The starting design is a 91-residue minibinder that sits against its target, a DUF2155 domain-containing protein, through three helices and the edge of a strand.

Target sequence: MKKLALFAVALLMLSACEQKQAEQIEWQLPLEAQEDPHGSQNLAVVPDWAVAIPGEAELVWLEKSTTKTIPSIVSLGTATQVNGWDVQLLGLATGLRVENSAFLNDENVHNPAAFVQISKDGDIHYRGWLYQNFPELFGMDNLEWKVWLKGITLRPAS

Starting design: QPLASVSKIEFTKEGILRVYLEDGEILDLSPESDYVSKEDFEEFVRLFKKNRGNIKVQARIVRQILRAAGAEVKNDEKLFLFVLQLREEIQ

Modelled complex:
């Protein structure tokens, strides 16, 4: 029996033991709806750079009782009442991403987003990002209304 | 055991899922890493590619492999943005 063969078997056993100590993942695929953290208890903070990008957001409102959709436009820094809801556009991004634990806007990324607050009677029902290309990612979705971002329009820096 | 917070993530050209922690530590996940088994890493890549039509499923897959390696992304919006980046890197 070759000394190399015995050594190789021992090394393989040690490697296999270390590999087997890694816990197996039980993949949990589409069994539950994800909760949206943007309700009244979400204290999300709009990034300072997003407040400085001038422009407007076009929102689409689905009235669930009628199945009708209603567009609205909200300008950065303004509050607008739409369908009985108070809507504020607090920030914009053209290429939203994360680096170093922070939200940032990357000119080389196409991910348009709008940071909004939607409230009724002083109660916040949604505060956070809406994603133009991923309307399924978060947004106000209650018994009467669903709201998503259709697009953003930037204005030249003044 | 507390999970370490992720500050940055990338998928390298060598096929490594590189996880940057907020404390400055870097975890390189690969078929040869100690953090997850070869089988789990290969299944992560397969499931991630298979589910390109469902970003919420992809986010769950990413969260699960990160947790298996002792890491987490507490903010769900940041997690989705990491997924968008990985979609460009994992072809």
């Amino acid at each position: 029996m070759k000394k190399l063969a015995l050594f190789a078997v021992a090394l393989l056993m040690l490697s296999a033991c270390e590999q087997k100590q890694a816990e197996q993942i039980e993949w949990q695929l589409p069994l539950e709806a994800q909760e949206d953290p943007h309700g009244s208890q979400n204290l999300a903070v709009v990034p300072d750079w997003a407040v400085a990008i001038p422009g407007e957001a076009e929102l689409v409102w689905l009235e669930k009782s009628t199945t009708k959709t209603i567009p609205s436009i909200v300008s950065l820094g303004t509050a607008t009442q739409v369908n009985g809801w108070d809507v504020q556009l607090l920030g914009l991004a053209t290429g939203l991403r994360v680096e170093n634990s922070a939200f940032l806007n990357d000119e080389n990324v196409h991910n348009p987003a709008a940071f909004v607050q939607i409230s009724k009677d002083g109660d916040i029902h949604y505060r956070g990002w809406l994603y133009q290309n991923f309307p399924e990612l978060f947004g106000m979705d209650n018994l009467e209304w669903k709201v998503w971002l259709k697009g953003i329009t930037l204005r030249p820096a003044s | 055991q507390p999970l370490a917070s992720v500050s940055k993530i990338e998928f390298t050209k060598e096929g490594i899922l590189r996880v940057y922690l907020e404390d400055g530590e870097i975890l390189d996940l690969s078929p040869e890493s100690d953090y997850v088994s070869k089988e789990d890493f290969e299944e992560f890549v397969r499931l991630f590619k298979k589910n390109r039509g469902n970003i919420k499923v992809q986010a769950r897959i990413v969260r699960q492999i990160l947790r298996a390696a002792g890491a987490e992304v507490k903010n769900d919006e940041k997690l989705f943005l990491f997924v968008l980046q990985l979609r460009e890197e994992i072809q």

The binder's first and second helices flank the target loop from Gln24 to Pro30. Its third helix lies across a largely hydrophobic surface that includes target Val98, Phe103, Trp129, Tyr131 and Phe138, while binder Ser7 pairs with the backbone of target Asn100 and Ser101. Every structure and outcome described here is computed, and none comes from a binding experiment.

## Mutant 1: position 77

Changing glutamate 77 to glutamine, in the third helix, raises predicted affinity sharply. Both side chains rest against target Phe103, Trp129 and Phe138 and hydrogen bond to the Trp129 backbone. Gln77 gives up a bond to target His38 but forms others to Tyr126 and Tyr131, and binder Phe80 gains contact with target Tyr131 and Phe134. A neutral amide, able to donate as well as accept hydrogen bonds, probably suits this aromatic pocket better than a charge. This mutant becomes the baseline.

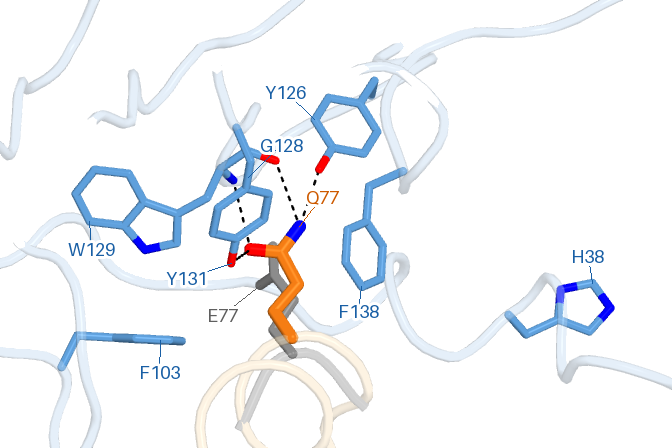
Glutamate 77 to glutamine is shown near target His38, Tyr126, Trp129 and Tyr131, with the old side chain gray, the new one orange and target residues blue. In every panel, a dashed line is a polar contact in that particular model; only those that persist from model to model count as bonds in the text.

## Mutant 2: position 60

Editing arginine 60 to serine, in the second helix, leaves the ranking about level. Ser60 touches target Pro30 instead of Gln28 and Ala33, yet keeps the hydrogen bond to the Gln28 backbone. The long, charged side chain appears dispensable, although the baseline retains it.

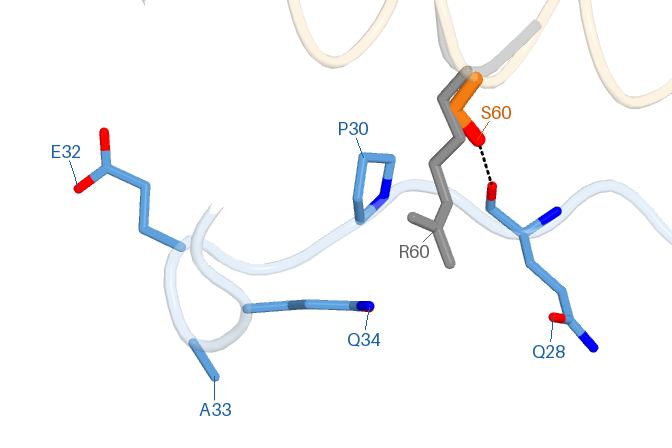
Arginine 60 to serine is shown beside target Gln28, Pro30 and Ala33.

## Mutant 3: positions 60 and 80

With arginine 60 to lysine and phenylalanine 80 to tyrosine, the design ranks lower. Lys60 preserves the interactions with target Gln28 and trades Ala33 for Pro30. Tyr80, in the third helix, holds target Leu137 and Phe138 but loses Tyr131 and Phe134, and binder Asp76 now lies near the like-charged target Asp36. A hydroxyl may fit poorly in this hydrophobic patch, but neither edit is tested alone. Both are dropped.

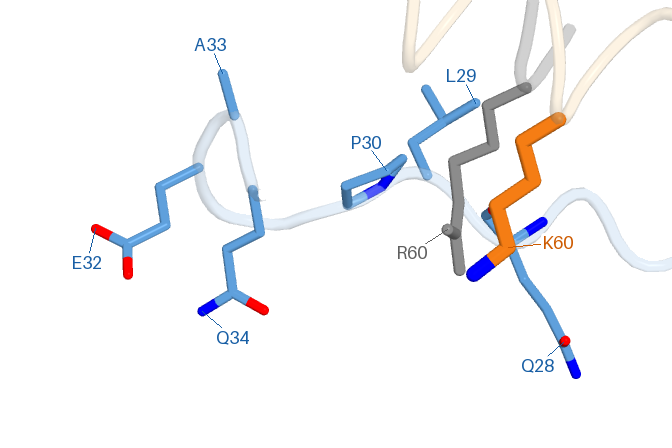
Arginine 60 to lysine is shown with target Gln28, Pro30 and Ala33.

## Mutant 4: position 55

Shortening isoleucine 55 to alanine, in the second helix, leaves predicted affinity essentially unchanged. Ile55 leans on target Phe134 and Leu137, whereas alanine only grazes Leu137, so this packing seems to contribute little. Ile55 stays.

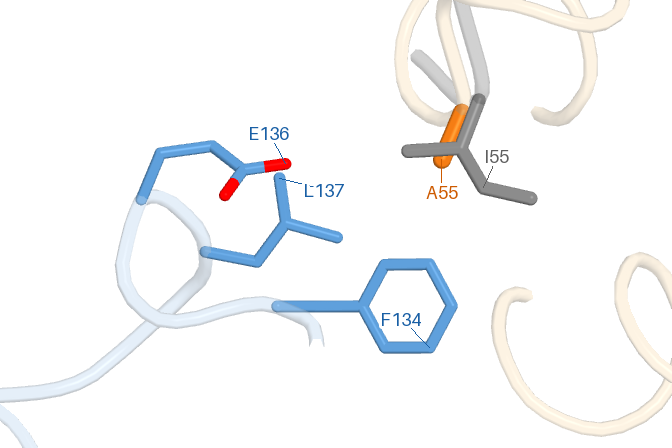
Isoleucine 55 to alanine is shown near target Phe134, Glu136 and Leu137.

## Mutant 5: position 61

The edit isoleucine 61 to leucine, also in the second helix, ranks alongside the baseline. Leucine keeps the contact with target Trp27 and loses that with Leu29, suggesting some freedom in side-chain shape. The edit is not carried forward.

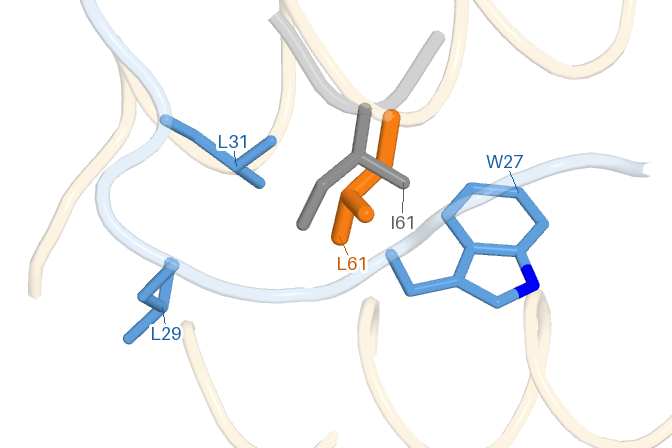
Isoleucine 61 to leucine is shown with target Trp27, Leu29 and Leu31.

## Mutant 6: position 61 again

Trimming isoleucine 61 to valine makes no appreciable difference in silico. Valine reaches neither target Trp27 nor Leu29 consistently, but binder Ile65 shifts from target Ile25 to Trp27, which may compensate. The baseline keeps Ile61.

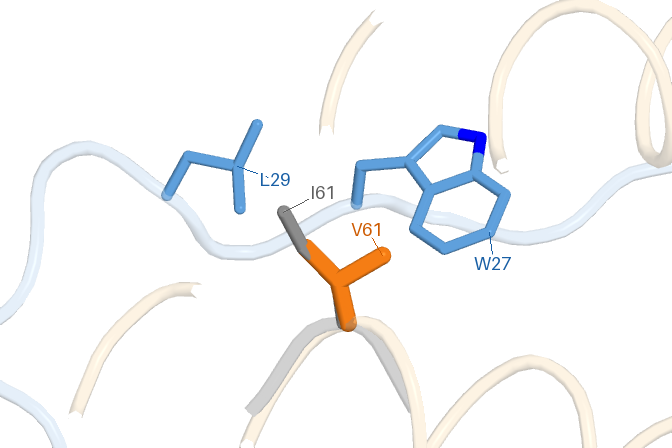
Isoleucine 61 to valine is shown beside target Trp27 and Leu29.

## Mutant 7: position 68

On enlarging alanine 68 to phenylalanine, in the second helix, predicted affinity holds steady. Alanine touches target Ile25, and the ring extends to Glu23 and Gln24, while binder Gln64 loses its hydrogen bond to the backbone of target Glu26. Covering polar residues with a hydrophobic ring probably earns little, and Ala68 remains.

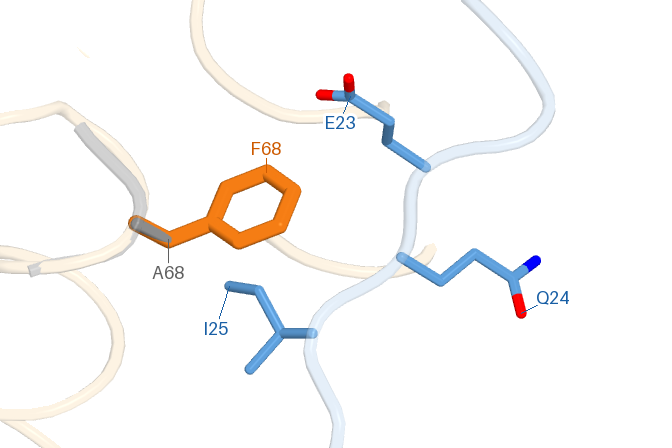
Alanine 68 to phenylalanine is shown near target Glu23, Gln24 and Ile25.

## Mutant 8: positions 55 and 65

The combination of isoleucine 55 to tryptophan and isoleucine 65 to valine, both in the second helix, underperforms in silico. Trp55 keeps target Leu137 but loses Phe134, and Val65 still meets target Ile25. Since Ala55 also loses Phe134 without penalty, the contacts do not explain the decline. Either tryptophan's bulk or valine's smaller surface could be responsible, and neither is kept.

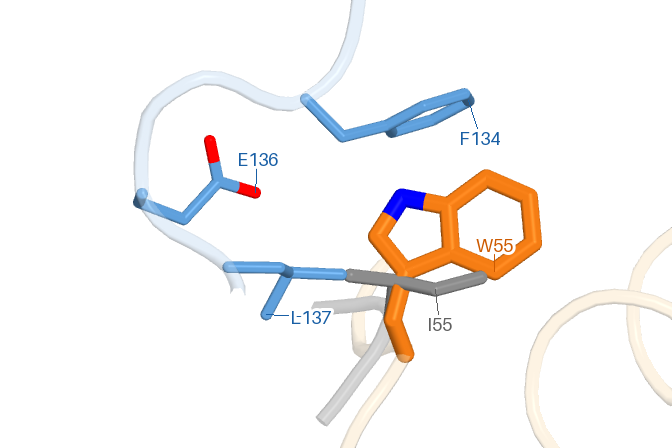
Isoleucine 55 to tryptophan is shown with target Phe134, Glu136 and Leu137.

## Mutant 9: position 87

Changing arginine 87 to glutamine, in the third helix, has no clear effect on rank. Arginine only brushes target Phe134, and glutamine makes no lasting contact, as befits a peripheral position. The baseline is unchanged.

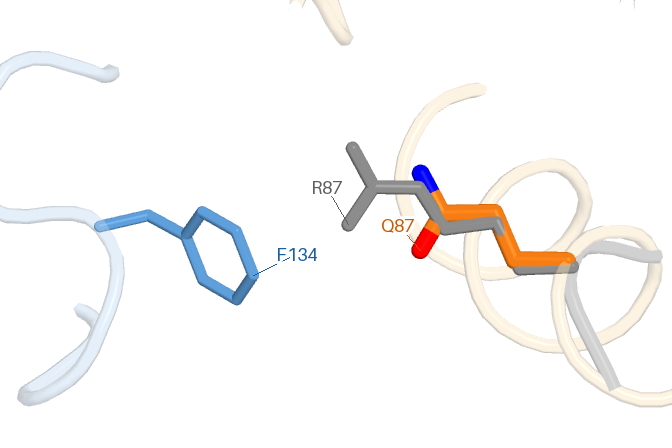
Arginine 87 to glutamine is shown beside target Phe134.

## Mutant 10: position 80

The edit phenylalanine 80 to aspartate is expected to reduce affinity greatly. The ring nestles among target Tyr131, Phe134, Leu137 and Phe138, of which aspartate reaches only Phe138. Binder Gln77 also stops packing against target Tyr131. The likely cost is both lost hydrophobic contact and a charge placed in nonpolar surroundings, so Phe80 stays.

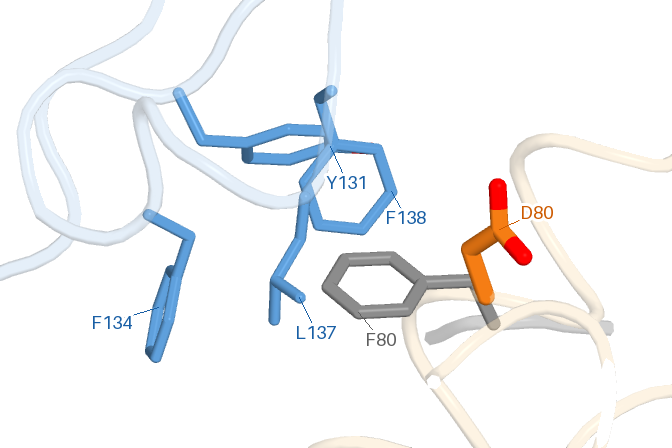
Phenylalanine 80 to aspartate is shown among target Tyr131, Phe134, Leu137 and Phe138.

## Mutant 11: position 44

With phenylalanine 44 to tryptophan, in the first helix, the design ranks about the same. Either ring lies against target Trp27, and the larger one finds no new partner. Phe44 is retained.

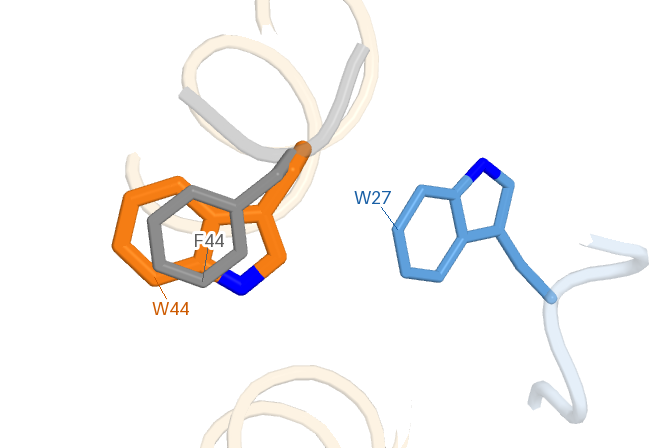
Phenylalanine 44 to tryptophan is shown next to target Trp27.

## Mutant 12: position 59

On changing alanine 59 to isoleucine, in the second helix, predicted affinity increases. Alanine has no persistent contact with the target, whereas isoleucine reaches target Leu137, and binder Lys56 gains contact with target Glu136. The branched side chain plausibly extends the hydrophobic cluster that binder Phe80 already forms with this loop. Ile59 joins Gln77 in the baseline.

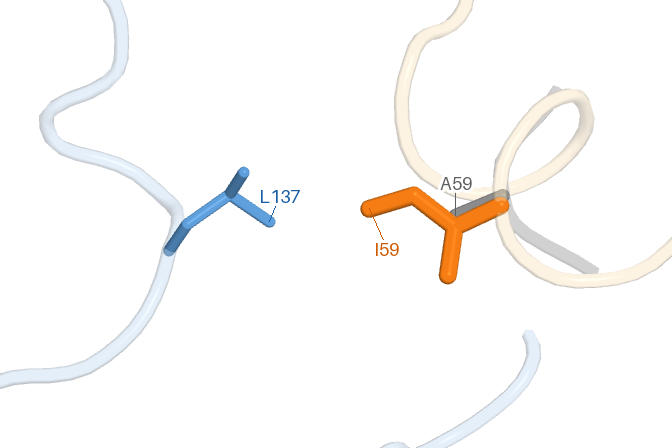
Alanine 59 to isoleucine is shown with target Leu137.

## Mutant 13: positions 8 and 84

Pairing lysine 8 to aspartate with leucine 84 to phenylalanine gives a design that outperforms the baseline in silico. On the first strand, Lys8 hardly reaches target Asn100, while Asp8 contacts Glu99 and Asn100 and hydrogen bonds to the latter's backbone. In the third helix, Phe84 keeps leucine's contact with target Phe134 and adds Val109 and Asn111. The gain could come from the new hydrogen bond, the broader ring or both, and both edits enter the baseline.

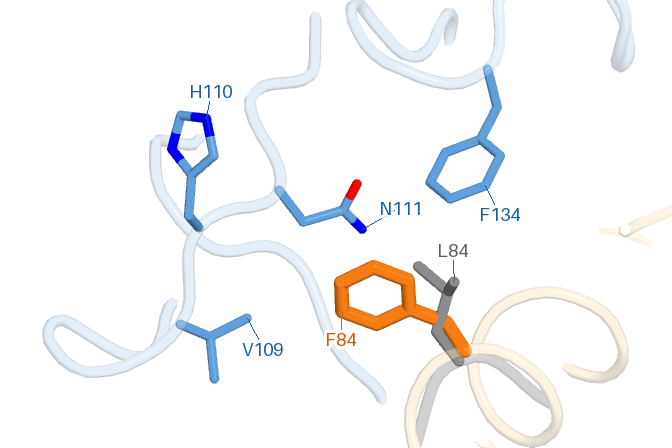
Leucine 84 to phenylalanine is shown near target Val109, His110, Asn111 and Phe134.

## Mutant 14: positions 43 and 84

Editing glutamate 43 to glutamine while returning phenylalanine 84 to leucine leaves predicted affinity much as it is. Gln43, in the first helix, rests on target Trp27 as glutamate does, and Leu84 retains target Phe134 but not Val109 or Asn111. This hints that Asp8 matters more in the preceding gain, although Gln43 could be masking a loss. The baseline keeps Glu43 and Phe84.

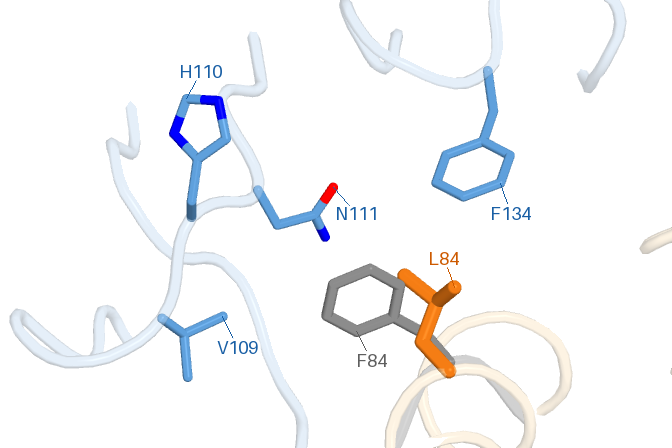
Phenylalanine 84 to leucine is shown with target Val109, His110, Asn111 and Phe134.

## Mutant 15: position 60 again

The edit arginine 60 to glutamine ranks level with the baseline. Gln60 still touches target Pro30 but loses Gln28 and Leu29, including the hydrogen bond to the Gln28 backbone. Even that bond thus seems optional, unless new contacts elsewhere, such as binder Ile61 with target Leu29, offset it. Arg60 remains.

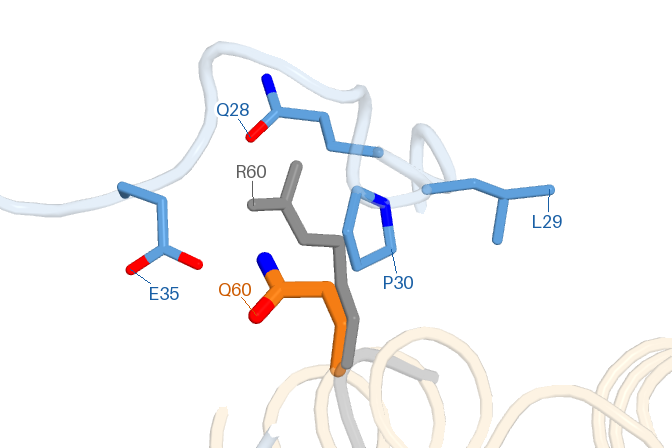
Arginine 60 to glutamine is shown beside target Gln28, Leu29 and Pro30.

## Mutant 16: position 77 again

On reverting glutamine 77 to glutamate, predicted affinity falls. Glutamate stays in the aromatic pocket and bonds to target Tyr126, but loses all contact with Tyr131 and the hydrogen bond to the Trp129 backbone. Glu77 also misses target Tyr131 in the starting design, supporting the inference that the amide satisfies this pocket better. Gln77 is kept.

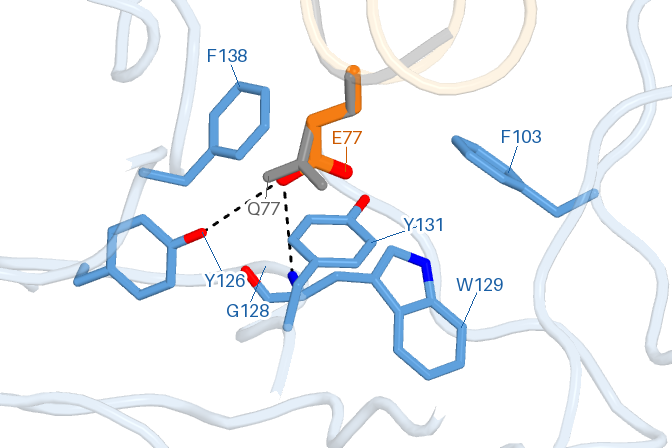
Glutamine 77 to glutamate is shown among target Phe103, Tyr126, Trp129, Tyr131 and Phe138.

## The resulting design

The best design is mutant 13, which carries Asp8, Ile59, Gln77 and Phe84 and ranks far higher than the start.

Final sequence: QPLASVSDIEFTKEGILRVYLEDGEILDLSPESDYVSKEDFEEFVRLFKKNRGNIKVQIRIVRQILRAAGAEVKNDQKLFLFVFQLREEIQ

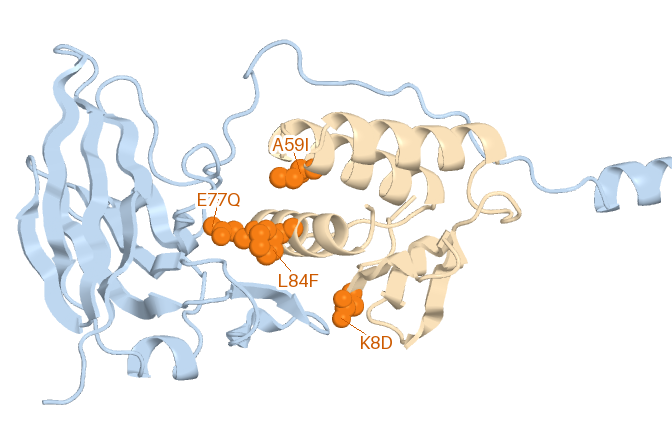
The final complex is shown with the target pale blue, the binder pale orange and the side chains that differ from the start as orange spheres.

The predictions favor a binder anchored by its third helix, with a neutral amide at position 77 to hydrogen bond to target Tyr126 and Tyr131, and phenylalanine at 80 to fill the adjoining hydrophobic patch. They also favor a hydrophobic side chain at 59 long enough to reach target Leu137, and Asp8 together with Phe84, although the need for that ring is uncertain. Binder Leu81 and Gln64 are well embedded in the modelled interface but remain untested.

Binder positions 44, 60, 61, 68 and 87 accept the single edits tried without benefit, as does 55 with alanine, so an added contact alone promises little. The predictions chiefly argue against a negative charge at 77 or 80, and also against the pairings of Lys60 with Tyr80 and Trp55 with Val65.